The target is the type IV pilus assembly protein PilA from Burkholderiaceae: MAIVAVISAFAVPAYQDYLARSRVSEGLVLASMAQLAVTENASNGTAFEAGYEPPASTRNVESIEIDPASGQIAIAYQARVASPGSNVLVLVPSTADGASRGGLQVGVRQEGVLVWECFAAGKDRSQLDDDAPLPRVQPTLPGKLAPAECRG

The starting design is a 72-residue minibinder: QDFFNFDFFLDAEDLREDFEELRDLYERRFPGLPRAKRAFKEYLEDVYDFARENGDADDEFLEEVREAIAAQ

Predicted structure:
Amino acid sequence: MAIVAVISAFAVPAYQDYLARSRVSEGLVLASMAQLAVTENASNGTAFEAGYEPPASTRNVESIEIDPASGQIAIAYQARVASPGSNVLVLVPSTADGASRGGLQVGVRQEGVLVWECFAAGKDRSQLDDDAPLPRVQPTLPGKLAPAECRG
Amino acid sequence: QDFFNFDFFLDAEDLREDFEELRDLYERRFPGLPRAKRAFKEYLEDVYDFARENGDADDEFLEEVREAIAAQ
Repeated sequence: MAIVAVISAFAVPAYQDYLARSRVSEGLVLASMAQLAVTENASNGTAFEAGYEPPASTRNVESIEIDPASGQIAIAYQARVASPGSNVLVLVPSTADGASRGGLQVGVRQEGVLVWECFAAGKDRSQLDDDAPLPRVQPTLPGKLAPAECRG
Repeated sequence: QDFFNFDFFLDAEDLREDFEELRDLYERRFPGLPRAKRAFKEYLEDVYDFARENGDADDEFLEEVREAIAAQ
């Protein structure tokens, strides 16, 4: 009993980090629906959000929105995961066609394979290509809460 | 800052409920979708790491999560 109390006191930072990371990962699972919608609509040259049914808010994930201009996805987390104003992760699609990477264009049929890049706060450059698209909505989720690929 | 605030401990008790709800949603909406499968496996690994580090997680929960990881 005393050992559990002492160990818990020393483990709180690691505990809090892992708990928050599991909840951030929930957002990435739920965002797969939005990614599927964008991928299919881009392939067909239709509106990126066509047919997309946003998931209901969960205790951890407030919303998952597709940006109609770019097909980028903003995941907003609930306050129990991240402070308001510091709670947004952004997924950015790009098409790989030889040496160049570009963003999606509304109404233009995309024939290349889409690659998705994740951005948390502080990731100011693409890890795919210097010319790859960057978030239109600023990611605000602290990098320490996000998977390694979302960090700068 | 107070690492032991009451809200933090309440959130930790909800982890099994978070896992069960997401697993059920995942199995209904995403079976076989490669991106969701990768994301769900990463989620499960995060949950497992938390449960193992905490030391309070019961063996049944740990085994349930481990089995879900193996199924991905």

The site runs mainly along a PilA helix, from Tyr15, Tyr18 and Leu19 through the polar Ser22, Ser25 and Glu26 to the hydrophobic Val29, Leu30 and Met33. Two binder helices lie against it, and the first also offers acidic side chains to the target's Arg23, Arg59 and Arg80. All structures and binding changes here are computed, not measured. Each variant is built on the best design so far, called the template.

## Variant 1: F8A

Introduce F8A and you get essentially no shift in predicted binding. Phe8, in binder helix 1, rests against target Tyr15. Alanine still reaches that tyrosine and adds a backbone hydrogen bond, so the ring appears dispensable. The template stays as it is.

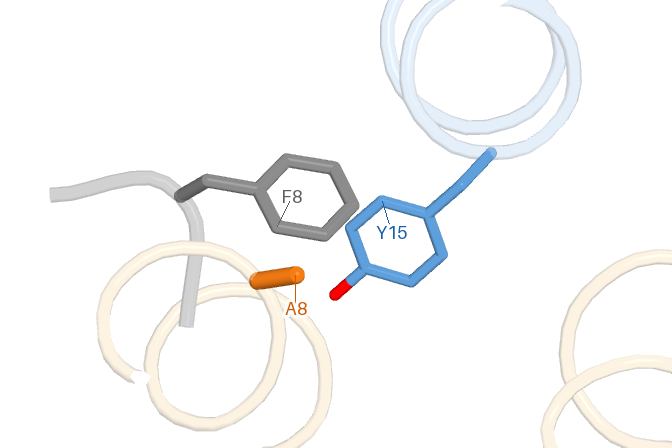
F8A beside target Tyr15, with the old binder laid onto the new pose, the old side chain gray, the new one orange and the target blue. These views use one predicted model apiece and draw its polar contacts as dashes; the discussion ignores those that don't recur across predictions.

## Variant 2: R29I/F30Y

R29I/F30Y is predicted to lower affinity and is dropped. Binder Arg29, at the end of helix 1, only grazes the target, while Phe30 in the following loop sits against target Ser32 and Met33. The variant cannot be placed reliably, so there are no new contacts to show which substitution is responsible.

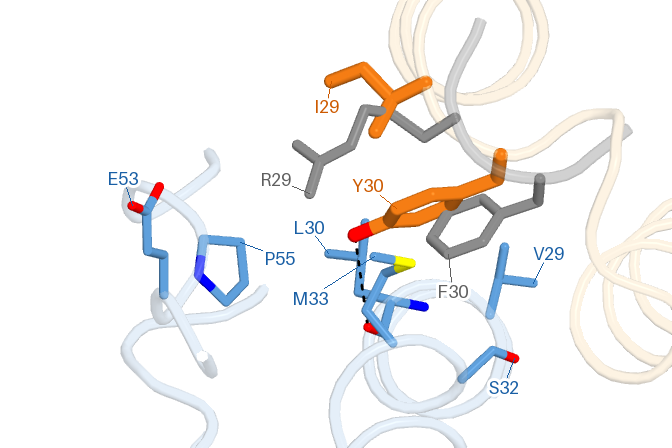
R29I/F30Y with target Val29, Leu30, Ser32, Met33 and Glu53.

## Variant 3: Y43F

Against PilA, Y43F is predicted to perform far worse than the template. Tyr43, in binder helix 2, lies across target Ser22, Ser25 and Glu26, and removing just its hydroxyl leaves no dependable binding mode. That polar patch probably favors a ring with a polar tip, although no specific hydrogen bond is identified.

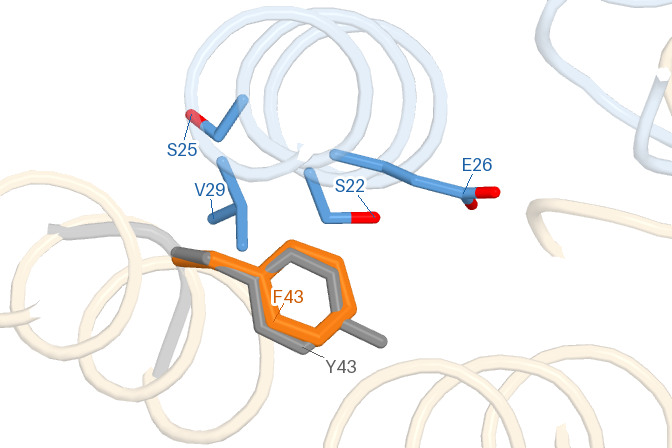
Y43F laid onto the template's pose, with target Ser22, Ser25, Glu26 and Val29.

## Variant 4: E42I

Put in E42I and modelled binding stays about level. Glu42, in binder helix 2, sits near the like-charged target Glu149, whereas isoleucine merely brushes target Ser25. Removing a possible repulsion brings no net benefit, and the template keeps Glu42.

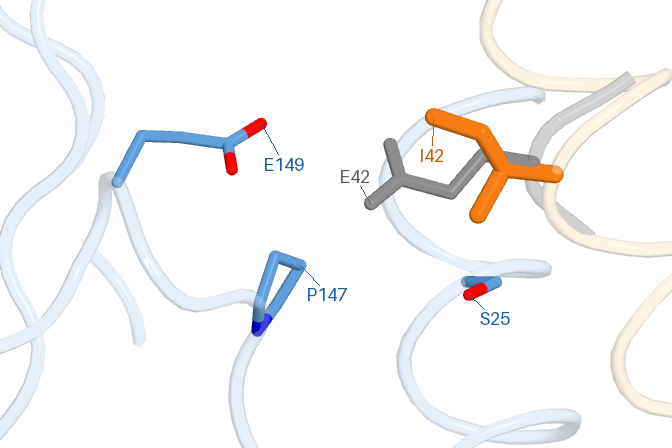
E42I with target Ser25, Pro147 and Glu149.

## Variant 5: F4M/Y43S

F4M/Y43S comes out with sharply lower predicted affinity. In the template, the binder's loop residue Phe4 touches target Val12 and its Tyr43 covers the polar patch, but the variant has no trustworthy pose. Serine keeps a hydroxyl without the ring's reach, which could explain the loss, though F4M may contribute.

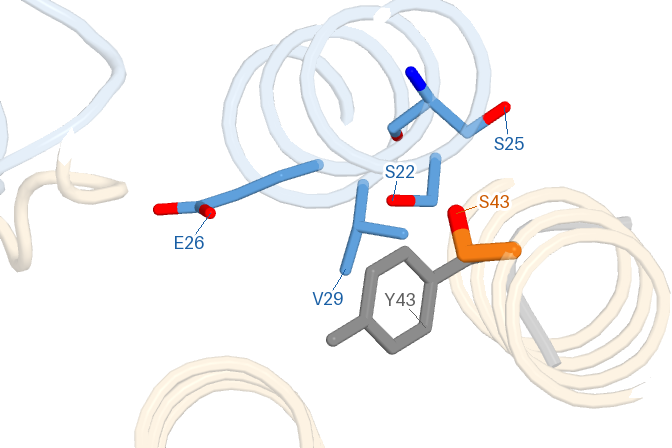
Y43S laid onto the template's pose, with target Ser22, Ser25, Glu26 and Val29.

## Variant 6: F3A/Y43L

In the predictions, F3A/Y43L fares far worse than the template and finds no convincing position on PilA. Binder Phe3 has only a glancing contact with target Val12, and leucine at 43 offers neither ring nor hydroxyl. The result fits a need for tyrosine, without separating the two substitutions.

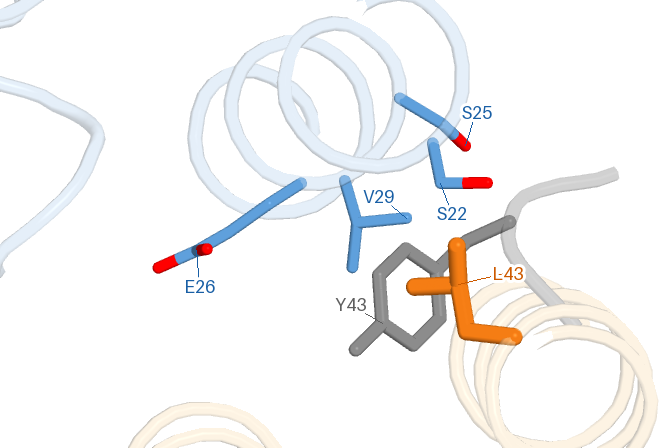
Y43L with target Ser22, Ser25, Glu26 and Val29.

## Variant 7: D46H

With D46H, you get little change in computed binding. Asp46, in binder helix 2, contacts target Arg21 and Ser22 and hydrogen-bonds to Ser25. Histidine keeps only the Ser22 contact. Gains elsewhere, including a salt bridge from binder Asp18 to target Arg80, may offset that loss. The starting design remains the template.

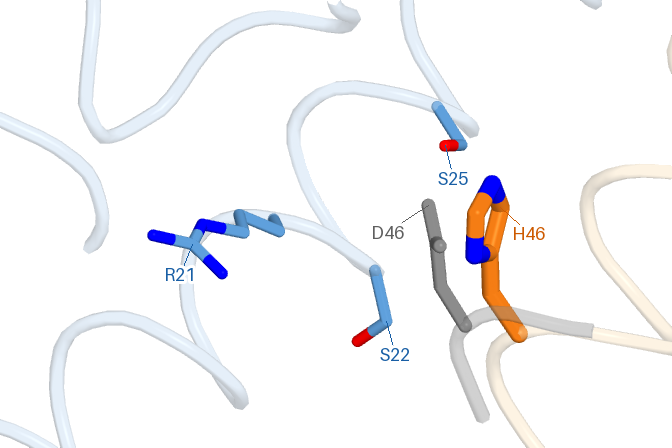
D46H with target Arg21, Ser22 and Ser25.

## Variant 8: N54V

N54V is predicted to enhance affinity and becomes the template. At this helix 2 position, both asparagine and valine lean on target Tyr15. A nonpolar side chain plausibly suits the aromatic ring better, since burying an amide costs it hydrogen bonds to water. The gain comes even though binder Asp18 loses its salt bridge to target Arg23.

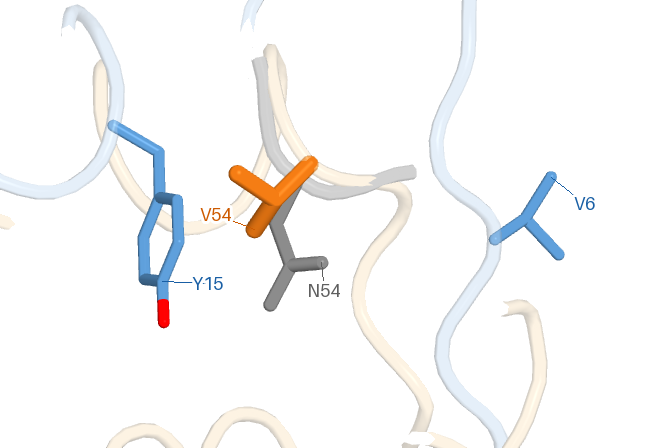
N54V with target Val6 and Tyr15.

## Variant 9: E17M/D46Q

Against the target, E17M/D46Q is expected to do far worse than the N54V template. It removes two binder carboxylates: Glu17, which pairs with target Arg59, and Asp46, beside target Arg21, Ser22 and Ser25. No reliable complex emerges. Disturbing polar contacts on both helices may be too much, but neither substitution can be blamed individually.

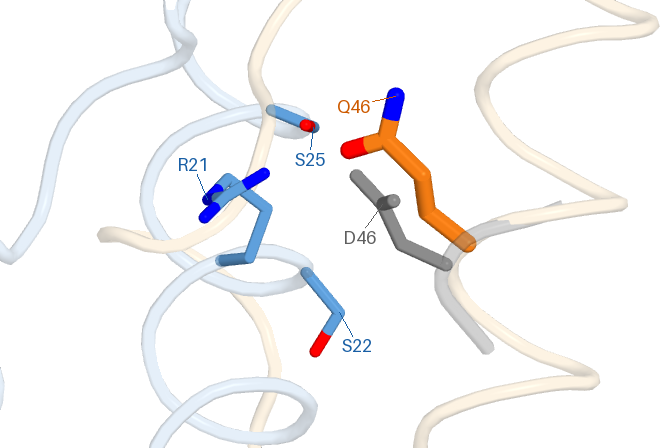
D46Q laid onto the template's pose, with target Arg21, Ser22 and Ser25.

## Variant 10: E13W

Introduce E13W and predicted binding hardly moves. Neither glutamate nor tryptophan makes a consistent target contact from this helix 1 position, so the added bulk apparently has nothing to settle against. It is not carried forward.

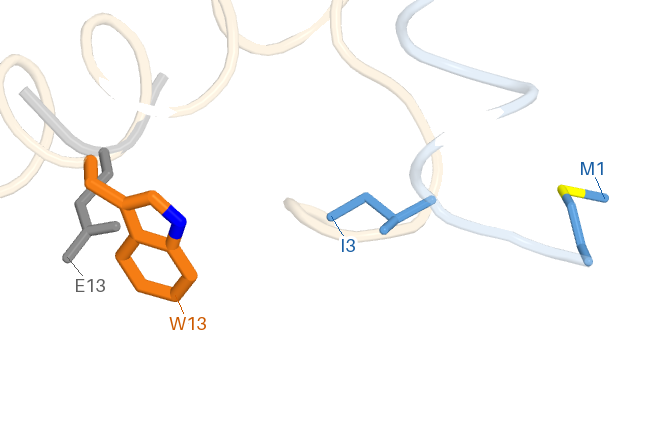
E13W with target Met1 and Ile3.

## Variant 11: F30L/V54F

F30L/V54F is modelled as affinity-preserving. In the binder loop, Leu30 keeps target Val29 and Met33 but loses Ser32. Binder Phe54 spreads beyond target Tyr15 to Ala14 and Tyr18, and the pose shifts. The two effects could each be small or could cancel, and the template is unchanged.

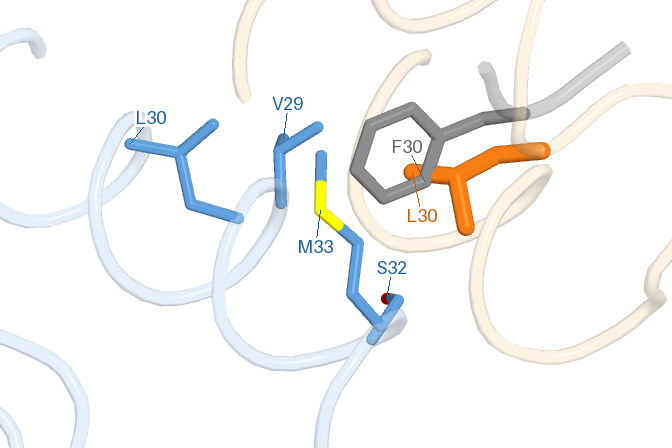
F30L with target Val29, Leu30, Ser32 and Met33.

## Variant 12: A39I

A39I falls below the template in predicted binding. Ala39, in binder helix 2, sits against target Val29. Isoleucine also reaches target Leu28, but the binder moves, parting its Arg35 from target Trp116 and its Tyr43 from target Glu26. The larger, branched side chain probably wedges apart a close fit, so alanine stays.

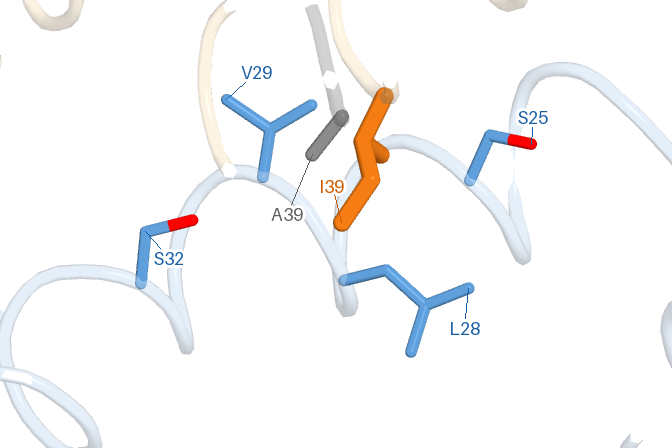
A39I with target Ser25, Leu28, Val29 and Ser32.

## Variant 13: E17D

Make the E17D substitution and expected binding is much the same. Binder Glu17 forms a salt bridge with target Arg59, which the shorter aspartate scarcely reaches. That bridge seems dispensable, at least while the negative charge remains. The template keeps Glu17.

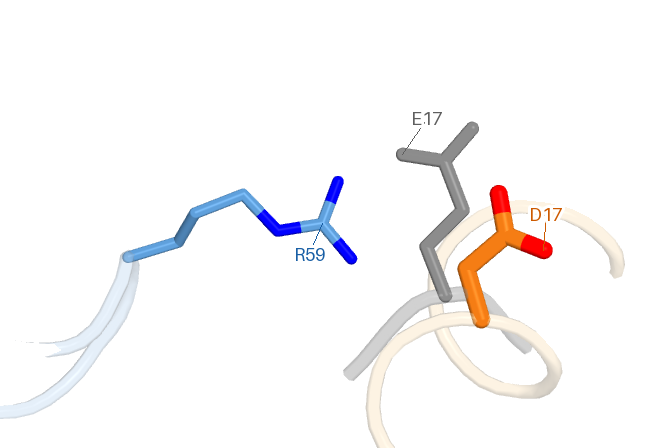
E17D with target Arg59.

## Variant 14: D11F

D11F is predicted to preserve affinity and is not adopted. Asp11, in binder helix 1, hydrogen-bonds to target Tyr15 and touches Leu19. Phenylalanine trades the bond for packing across target Tyr15, Gln16 and Leu19. The pose shifts, adding salt bridges on helix 1 while binder Tyr43 and Asp46 lose some contacts, apparently an even exchange.

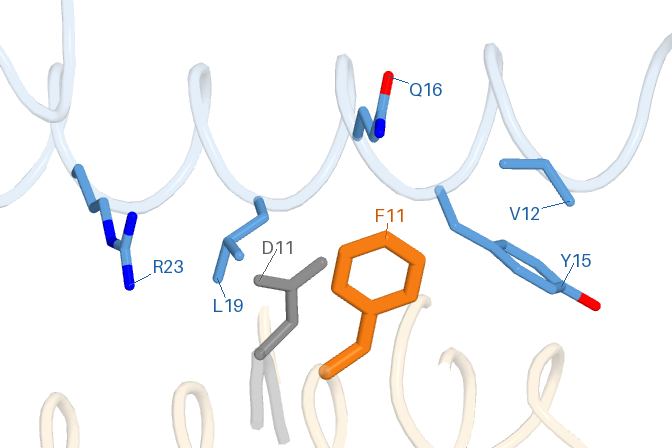
D11F with target Val12, Tyr15, Gln16, Leu19 and Arg23.

## Variant 15: F8A/L25M

Against PilA, F8A/L25M is predicted to perform far better than the template, and both substitutions are carried forward. These helix 1 positions keep their partners, Ala8 on target Tyr15 and Met25 on target Leu30, so the local contacts do not explain the gain.

Elsewhere, salt bridges form from binder Asp14 to target Arg23 and from binder Asp18 to target Arg80, suggesting that the helix seats better. F8A alone was neutral, but on an earlier template, and L25M is not tested alone, so the credit belongs to the pair.

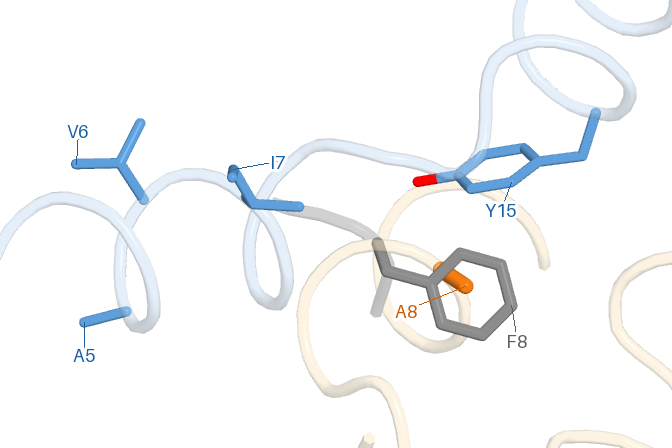
F8A with target Ala5, Val6, Ile7 and Tyr15.

## Variant 16: D18E/E42A

Introduce D18E/E42A and you get a decline in predicted binding, so neither is kept. Binder Asp18 bridges target Arg59 and Arg80. The longer glutamate exchanges Arg59 for Arg23, still hydrogen-bonding to target Asn60, and binder Asp14 loses its backbone hydrogen bond to target Arg59. Binder Ala42 removes the charge near target Glu149 and only skims Ser25. The rearranged charge network may be the cost, but the effects are not separated.

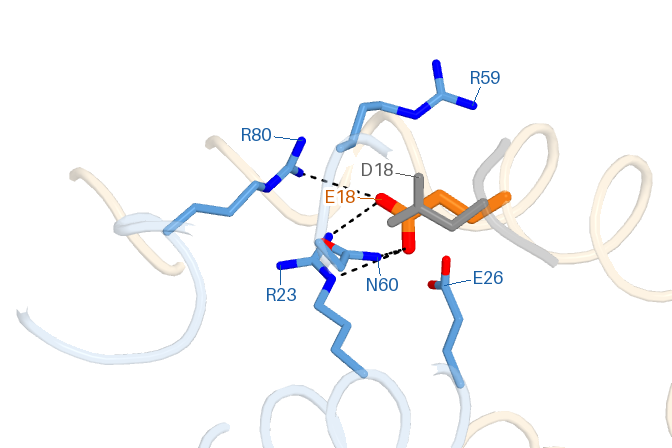
D18E with target Arg23, Glu26, Arg59, Asn60 and Arg80.

## What PilA wants from a binder

The best design is F8A/L25M/N54V, with a confidently modelled interface and far better predicted binding than the start: QDFFNFDAFLDAEDLREDFEELRDMYERRFPGLPRAKRAFKEYLEDVYDFAREVGDADDEFLEEVREAIAAQ

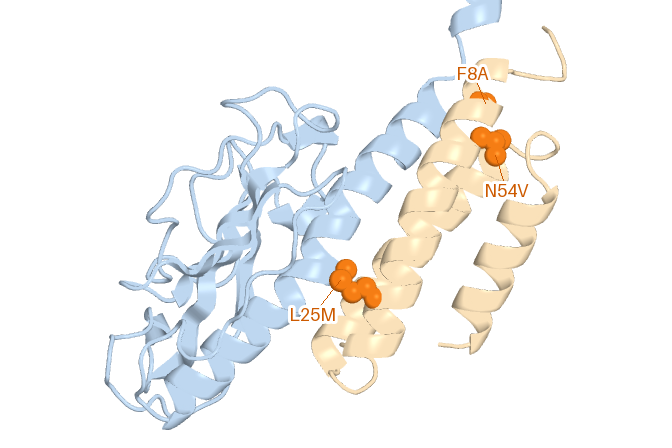
The final complex, with PilA pale blue, the binder pale orange and the side chains that differ from the start as orange spheres.

At the center of the site, the predictions favor tyrosine at binder position 43, over target Ser22, Ser25 and Glu26, and a small residue at 39 against target Val29. Nonpolar packing flanks this center: binder Phe50 and Val54 meet the Tyr15 end of the target helix, while binder Leu22, Met25, Phe30 and Phe40 cover target Val29, Leu30 and Met33. Valine is favored over asparagine at 54, and Ala8 and Met25 are favored as a pair. In the best model, acidic residues at binder positions 14, 17 and 18 engage the target's arginine cluster.

The predictions argue against replacing Tyr43, even with phenylalanine, against isoleucine's bulk at 39, and against the combinations R29I/F30Y, E17M/D46Q and D18E/E42A. Adding aromatic bulk at 11 or 13, or simply removing the charge at 42, brings no expected gain.